The starting design is a 76-residue minibinder that lays the face of a beta sheet against a helical stretch of its target, a DUF4176 domain-containing protein from Enorma.

Target sequence: MVKIDAWLPVGSVVHIEGDDGLVAVTGYMQQDAGSGRLWDYVGVPYPMGWQGPGKDVMFDRESVDCLYYVGMQDEDSVRMLDMLTATEPAYYQAKYETRTELGLPVDDVKARLAACKARRS

Starting binder sequence: GIVEVEVEIKSGDNDIIAPVIYDPDAEGEVFVFLIVYRKSNGKKKADVFSAFFDSAEEEKVKEEAIKFLKEEYGLD

Predicted starting complex, target first:
């Protein structure tokens, strides 16, 4: 499967590795209050939508194994995606530190940090 | 384009440093990300917040970021 390297607009519909259904993207760069763990995306089950507190789906960019729909792209959407791209160095550094503290794998986060540096050349 | 400004708060044993990322061309309220690094008693912790601030002017963003973080962490 071709890796999805771009941030997806809100309203994009994806399949996540290990999930029975589809997920619609609703947000970005979420922190789980309980564990402190950082997640690249938050979404809701598609097509049911929001199902109440605790039913949101948090997932990382690496977990997306299929893209079914790319959400609306207008000038405001592009600005938001540009903002996410600009935030990546600080965000992935924080994610690396958080994952290290929690004893979680860091290989994907290291790859994201390296990609941030490569874009500058 | 999108800019990053850094704020710092020193309060007792706390040393808080936070990049604040925002679009300086936003009209009205501005959406910001705060990527927060807190060092306390030799321990480090990172937090991520998002918020709407009242102005995209750099000095006002810094003022609101400091206020936001002081409230969030119960400082002063």
């Amino acid at each position: 499967m071709v890796k999805i390297d771009a941030w997806l607009p809100v309203g994009s519909v994806v399949h996540i590795e290990g999930d029975d259904g589809l997920v619609a993207v609703t947000g970005y760069m979420q922190q789980d209050a309980g564990s402190g763990r950082l997640w690249d995306y938050v979404g809701v089950p598609y097509p049911m939508g929001w199902q109440g507190p605790g039913k949101d789906v948090m997932f990382d960019r690496e977990s997306v194994d299929c893209l079914y729909y790319v959400g609306m792209q207008d000038e405001d959407s592009v600005r938001m995606l540009d903002m996410l791209t600009a935030t990546e160095p600080a965000y992935y550094q924080a994610k690396y530190e958080t994952r290290t503290e929690l004893g979680l794998p860091v290989d994907d986060v290291k790859a994201r940090l390296a990609a941030c540096k490569a874009r500058r050349s | 384009g999108i800019v990053e400004v850094e704020v710092e708060i020193k309060s007792g044993d706390n040393d808080i440093i936070a990049p604040v990322i925002y679009d300086p061309d936003a009209e009205g309220e501005v959406f910001v990300f705060l990527i927060v690094y807190r060092k306390s008693n030799g321990k480090k912790k990172a937090d991520v917040f998002s918020a709407f601030f009242d102005s995209a002017e750099e000095e006002k963003v810094k003022e609101e970021a400091i206020k936001f973080l002081k409230e969030e962490y119960g400082l002063d």

The binder's third strand runs along the target helix. Its Phe31 rests on target Met80 and Met83, its Phe33 sits among Met29, Met80, Met83, Leu84 and Thr87, and its Ile35 meets Thr87, Ala90 and Tyr91. Binder Tyr37 lies against target Ala94 and Glu97 and hydrogen bonds to the backbone of Ala90. On the fourth strand, binder Ala46, Asp47 and Val48 hydrogen bond to target Gln31, with Ala46 and Val48 using their backbones.

All structures and outcomes here come from a structural model, so they are plausible predictions that no experiment has checked. Each trial mutates the best design so far, the incumbent.

Is it true that changing binder phenylalanine 33 to histidine loosens predicted binding? It is, and the starting design stays. Phe33 lies in a mostly greasy patch of target methionines and leucine, and with histidine the model no longer places the binder reliably. A smaller, polar ring probably finds little there to repay the loss of its surrounding water.

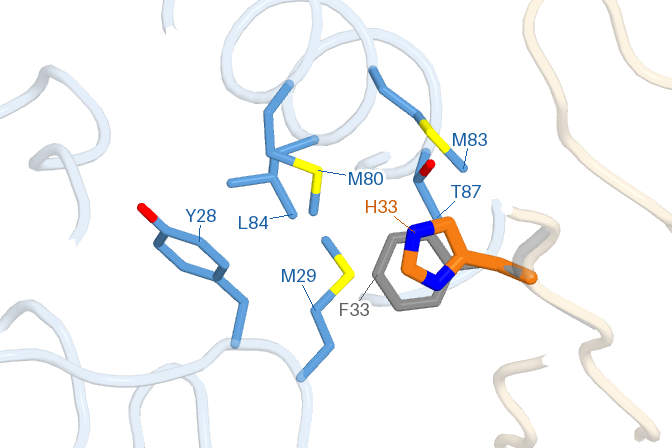
Phenylalanine 33 (gray) to histidine (orange), overlaid on the earlier pose, with target residues including Met29, Met80, Met83 and Leu84 in blue. Here and below, any dashes link polar atoms that lie close in one sampled model; the text counts only contacts that most of the models share.

Is the binder worse after changing isoleucine 21 to leucine, phenylalanine 31 to histidine and phenylalanine 33 to methionine together? Yes, it is predicted to bind worse. Ile21, on the second strand, only grazes target Met83 and Thr87, while both phenylalanines press on Met80 and Met83. The variant has no dependable pose. Losing those rings is a plausible cause, but this trial cannot separate the mutations.

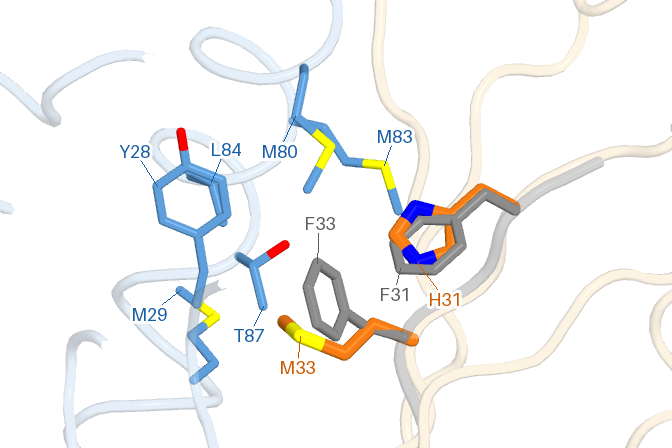
Phenylalanine 33 to methionine and phenylalanine 31 to histidine, overlaid on the earlier pose near target Met29, Met80 and Met83.

Does isoleucine 21 to alanine, on its own, make very little difference? No, predicted binding deteriorates. Although Ile21 has only light contact with target Met83 and Thr87, trimming it to a methyl group leaves the binder's placement uncertain. Isoleucine favors beta strands, so it may also be steadying the sheet.

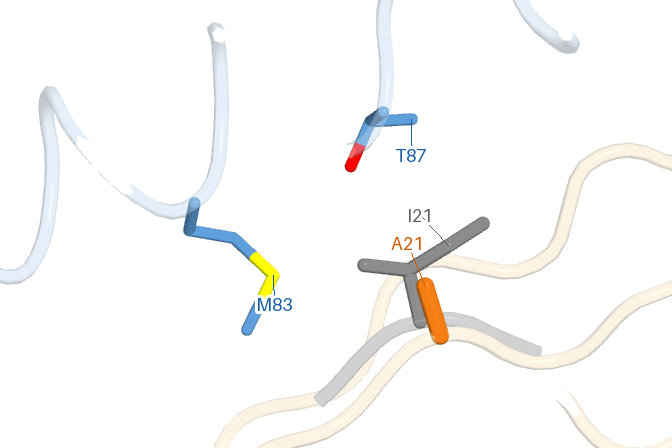
Isoleucine 21 to alanine, beside target Met83 and Thr87.

Does the isoleucine 21 to methionine variant bind less tightly than the incumbent? In the model, yes. Methionine is hydrophobic and long enough to reach the same target residues, yet again no clear pose emerges. Greasiness alone seems insufficient here, and a flexible chain may be a poor substitute for a stiff, branched one.

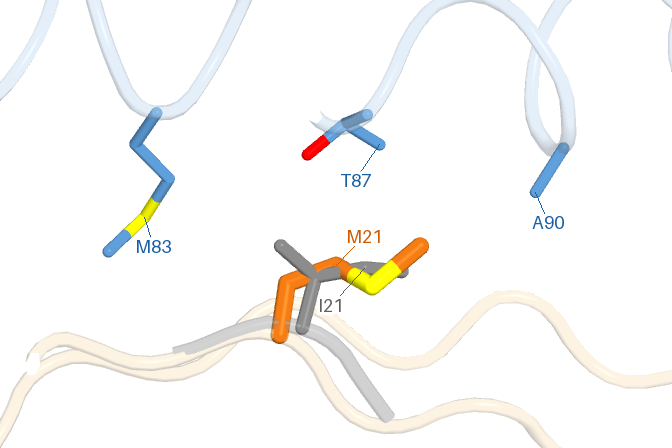
Isoleucine 21 to methionine, near target Met83, Thr87 and Ala90.

Is this a worse binder after changing phenylalanine 33 to threonine? Yes, it is expected to bind worse, and the model cannot settle on how it docks. Threonine suits a strand but is too short to span the patch from target Met29 to Thr87. Together with the histidine result, this suggests a need for nonpolar bulk.

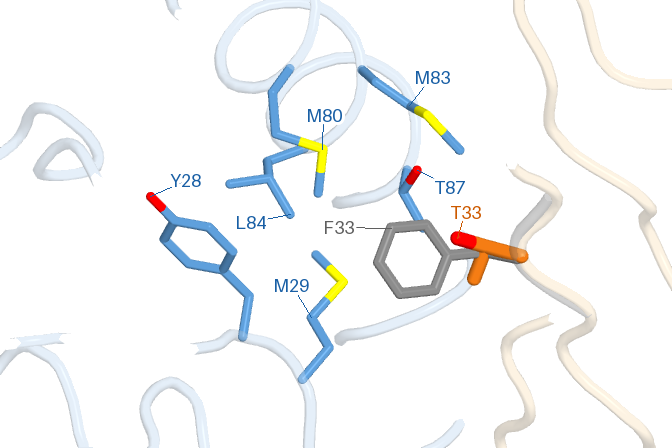
Phenylalanine 33 to threonine, overlaid on the earlier pose among target Met29, Met80, Met83, Leu84 and Thr87.

Is it true that lysine 44 to arginine hardly changes binding? No, predicted binding improves greatly, and this variant becomes the incumbent. Lys44, on the fourth strand, only brushes target Glu101, whereas Arg44 forms a salt bridge with Glu97. The charge is the same, so the gain probably comes from arginine's reach and its flat guanidinium group, which pairs well with a carboxylate.

Other contacts shift too. Binder Ile2 picks up target Asp82 and binder Ile21 settles onto Met83, while binder Tyr37 gives up its hydrogen bond to Ala90 and its contact with Glu97.

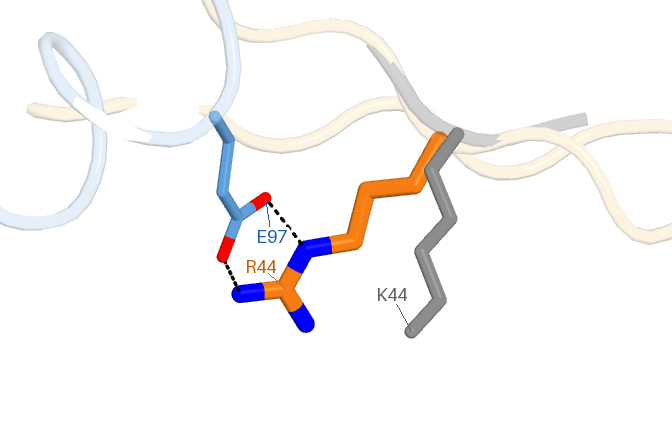
Lysine 44 to arginine, with target Glu97.

Does aspartate 47 to serine weaken the binder's hold? No, it is predicted to bind more tightly, and the serine is kept. Asp47 lies against target Gln31 and hydrogen bonds to it, while Ser47 scarcely reaches it. That bond may not have been worth its cost: a larger polar side chain must shed water and could crowd the neighboring backbone bonds to Gln31.

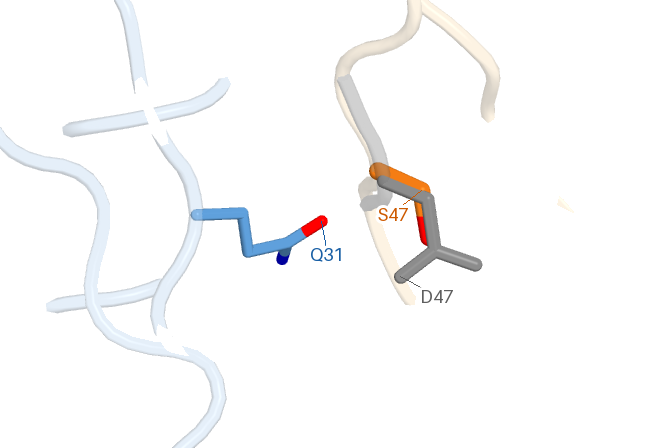
Aspartate 47 to serine, next to target Gln31.

Is the binder worse after changing alanine 56 to proline? Yes, it is predicted to be far worse. Ala56 sits in a loop with no lasting target contact, yet the proline variant cannot be placed with confidence. The contacts do not explain this, though proline's restricted backbone might disturb the binder's own fold.

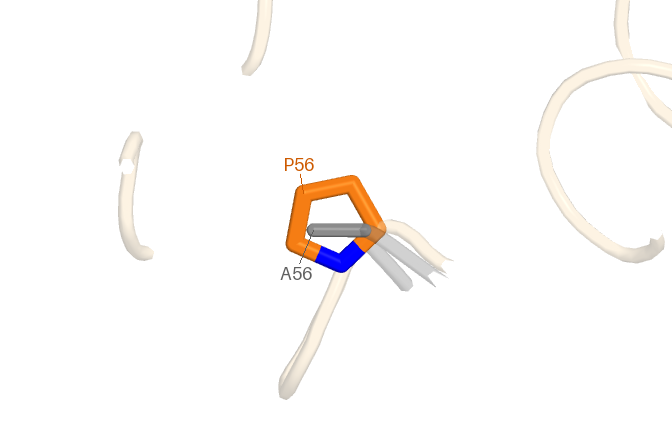
Alanine 56 to proline, overlaid on the earlier pose, with no target residue close enough to draw.

Does isoleucine 21 to phenylalanine leave binding much as it is? Yes, the prediction is about the same, so isoleucine stays. Ile21 now rests on target Met83 and Thr87, while the ring lies farther along the helix, on Ala86, Thr87 and Ala90. It appears to trade one patch for another of similar value.

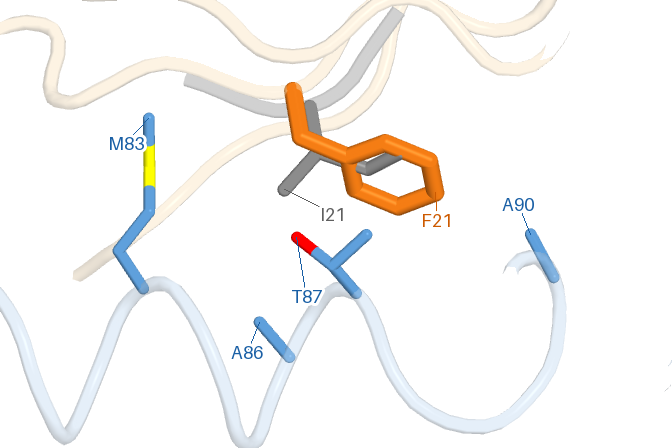
Isoleucine 21 to phenylalanine, along target Met83, Ala86, Thr87 and Ala90.

Is it true that the proline 19 to alanine variant binds less tightly? No, modelled binding is tighter, making this the new incumbent. Pro19, on the second strand, has no consistent contact with the target, and Ala19 just reaches Ala90. So faint a touch explains little. The strand may simply be more regular without proline, which lacks a backbone amide hydrogen.

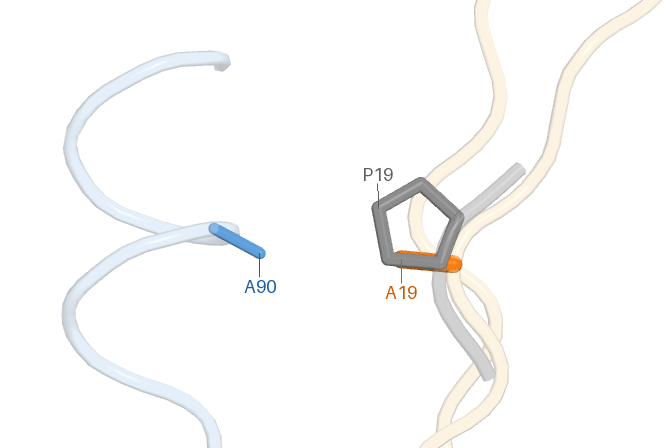
Proline 19 to alanine, near target Ala90.

Does serine 47 to asparagine make a worse binder? Yes, predicted binding weakens, and serine stays. Asn47 regains the close contact and hydrogen bond with target Gln31 that aspartate had. Both residues lose to serine, and asparagine is neutral, so size or the cost of burying a polar group is a likelier explanation than charge.

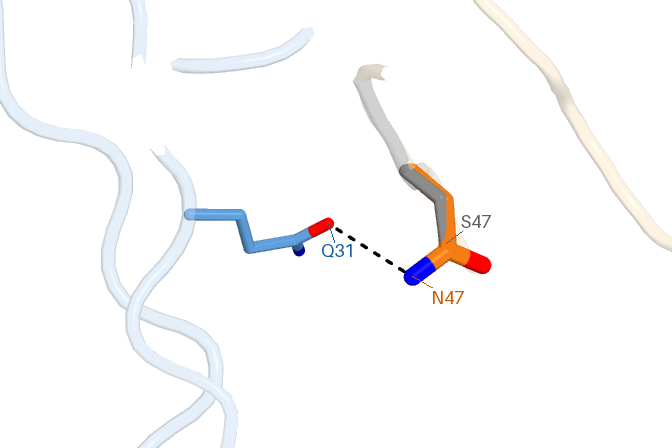
Serine 47 to asparagine, next to target Gln31.

Is binding nearly unchanged by isoleucine 21 to leucine alone? No, it deteriorates in the model. Leu21 keeps the contact with target Thr87 but loses Met83, and binder Ile2 slips off target Asp82. Leucine and isoleucine have the same atoms and branch at different carbons, which points to shape as the difference.

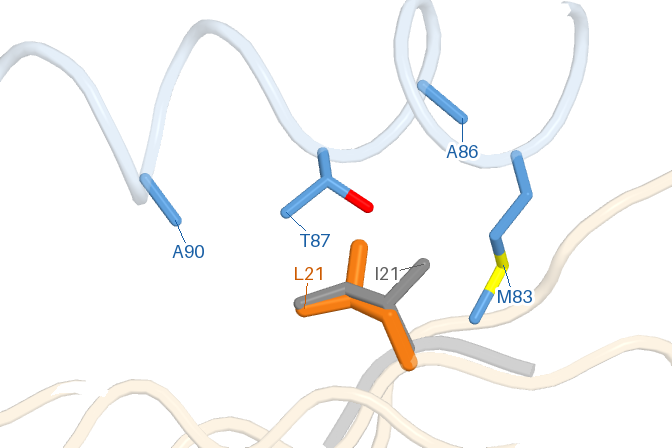
Isoleucine 21 to leucine, with target Met83, Ala86, Thr87 and Ala90.

Does combining isoleucine 21 to valine, tyrosine 22 to threonine and valine 32 to isoleucine loosen binding? Yes, the predicted loss is large. Val21 still covers target Met83 and Thr87 and adds Ala86. Binder residue 22 skims Met83 before and after, and residue 32, on the third strand, makes no stable target contact in either form. These contacts do not account for the loss. Packing within the binder may suffer, but no single mutation can be blamed.

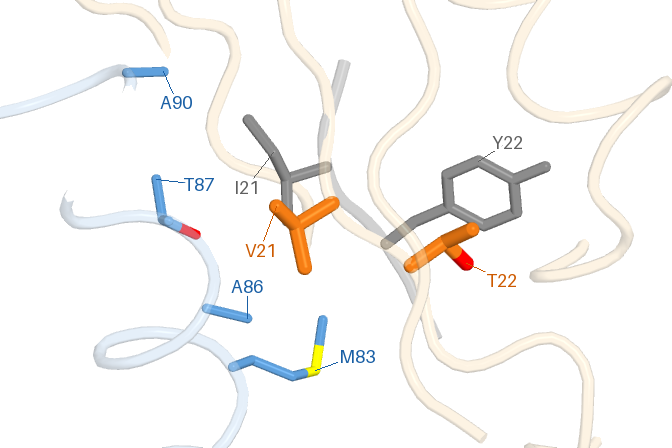
Isoleucine 21 to valine and tyrosine 22 to threonine, near target Met83, Ala86, Thr87 and Ala90.

Is the binder worse after changing glutamate 27 to threonine? No, it is expected to bind about as well, and the incumbent stays. Neither side chain engages the target from this loop. Binder Ile2 loses its contact with target Asp82, which suggests that this contact is worth little by itself.

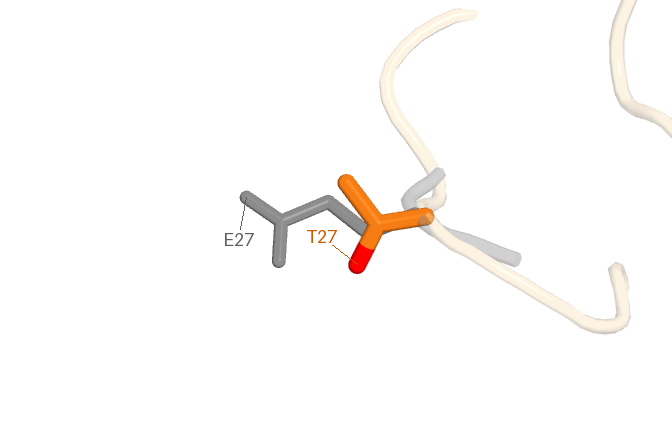
Glutamate 27 to threonine, with no target residue near enough to show.

Is it true that isoleucine 35 to alanine has very little effect? No, predicted binding falls sharply. Ile35 reaches from the third strand to target Thr87, Ala90 and Tyr91, and without it the model finds no convincing pose. Alanine probably leaves a hollow in the middle of the interface.

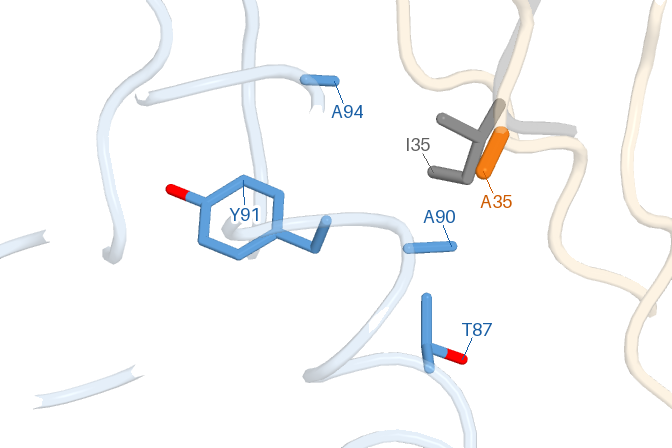
Isoleucine 35 to alanine, facing target Thr87, Ala90, Tyr91 and Ala94.

Does the isoleucine 2 to histidine variant bind less tightly than the incumbent? Yes, according to the model. Near the start of the binder chain, both side chains lie on target Asp82, Met83 and Ala86, so the contacts alone give no reason. An aliphatic side chain may match the methionine and alanine better than a polar ring does.

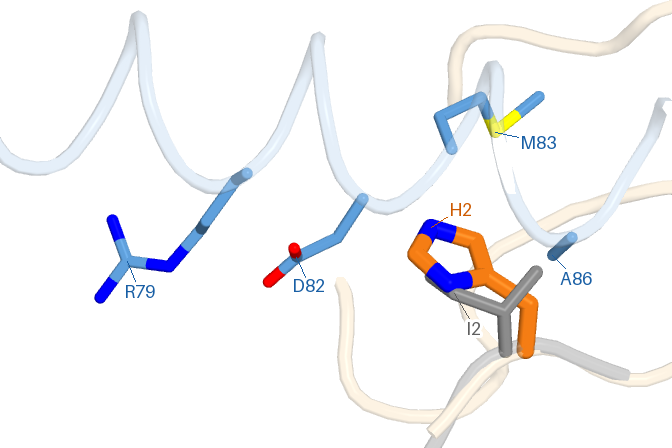
Isoleucine 2 to histidine, beside target Arg79, Asp82, Met83 and Ala86.

Is the binder worse with tyrosine 22 to tryptophan, phenylalanine 31 to tyrosine and alanine 46 to leucine together? Yes, computed binding is far worse, with no trustworthy pose. In the incumbent, Tyr22 grazes target Met83, Phe31 covers Met80 and Met83, and Ala46 fits against Ala94 while its backbone bonds to Gln31. Every mutation adds bulk, so crowding is plausible, though the trial cannot say where.

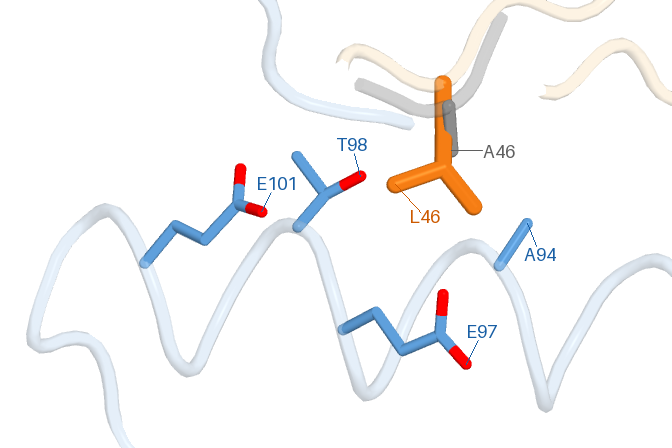
Alanine 46 to leucine, near target Ala94, Glu97, Thr98 and Glu101.

Does aspartate 76 to asparagine leave binding essentially alone? Yes, the prediction is about level, and the mutation is not kept. This is the binder's last residue, and neither version holds a contact with the target, so its side-chain charge seems to matter little.

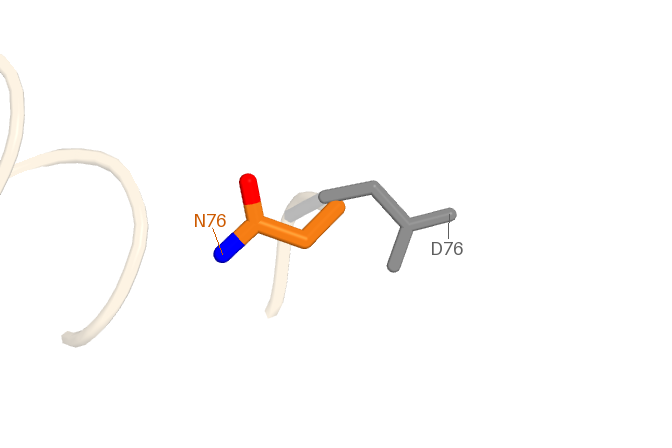
Aspartate 76 to asparagine, with no target residue close enough to appear.

Is it true that alanine 19 to histidine, tyrosine 37 to phenylalanine and alanine 46 to proline together loosen binding? No, predicted binding is tighter, and all three are kept. His19 rests against target Ala90, which alanine only brushed. Phe37 lacks the hydrogen bond that Tyr37 makes to the backbone of target Ala94 in the incumbent, but it stays against Ala94 and Glu97 and adds Gln93.

Pro46 preserves the contact with target Ala94 and the backbone bond to Gln31, presumably through its carbonyl oxygen. Binder Lys43 also gains a salt bridge with target Glu101. A snugger fit along the helix may explain the gain, but the credit belongs to the combination.

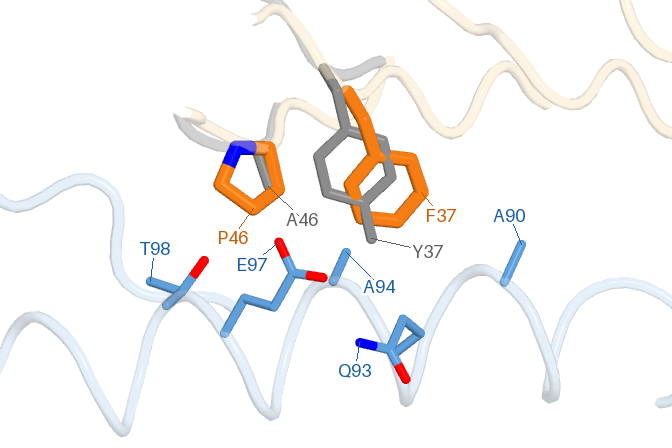
Tyrosine 37 to phenylalanine and alanine 46 to proline, with target Ala90, Gln93, Ala94, Glu97 and Thr98.

That variant is the best design overall, with a confidently modelled interface and far better predicted binding than the start. It carries His19, Phe37, Arg44, Pro46 and Ser47, and its unchanged Asp23 forms a salt bridge with target Arg79.

Final binder sequence: GIVEVEVEIKSGDNDIIAHVIYDPDAEGEVFVFLIVFRKSNGKRKPSVFSAFFDSAEEEKVKEEAIKFLKEEYGLD

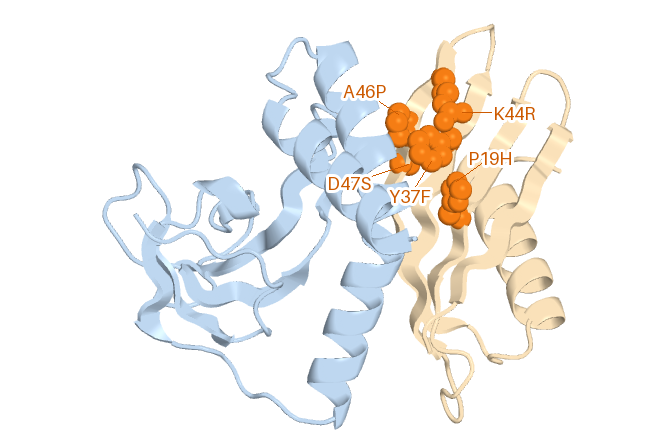
The whole final complex, with the target in pale blue, the binder in pale orange and the side chains that differ from the start as orange spheres.

For this target, the predictions favor a hydrophobic strand laid along the helix. Binder Phe31 and Phe33 cover the target's methionine-rich patch, Ile35 fills the space by Thr87, Ala90 and Tyr91, and an aromatic ring at binder position 37 lies over Ala94. The evidence for nonpolar bulk is clearest at positions 33 and 35. Alongside that strand, the model prefers isoleucine to histidine at binder position 2, isoleucine or phenylalanine at 21, and alanine to proline at 19, where histidine also works in combination.

Around this core, the predictions favor positive side chains facing target Glu97 and Glu101, above all arginine at binder position 44. Target Gln31 appears best held by the backbone of binder residues 46 and 48, with a compact alanine or proline at 46, a small serine at 47, and Val48 against target Met29 and Leu38. The changes to avoid, on these predictions, are shrinking the core or making it polar, adding bulk at 47 for the sake of a hydrogen bond, and putting proline at loop position 56, even though it makes no steady contact with the target in its alanine form.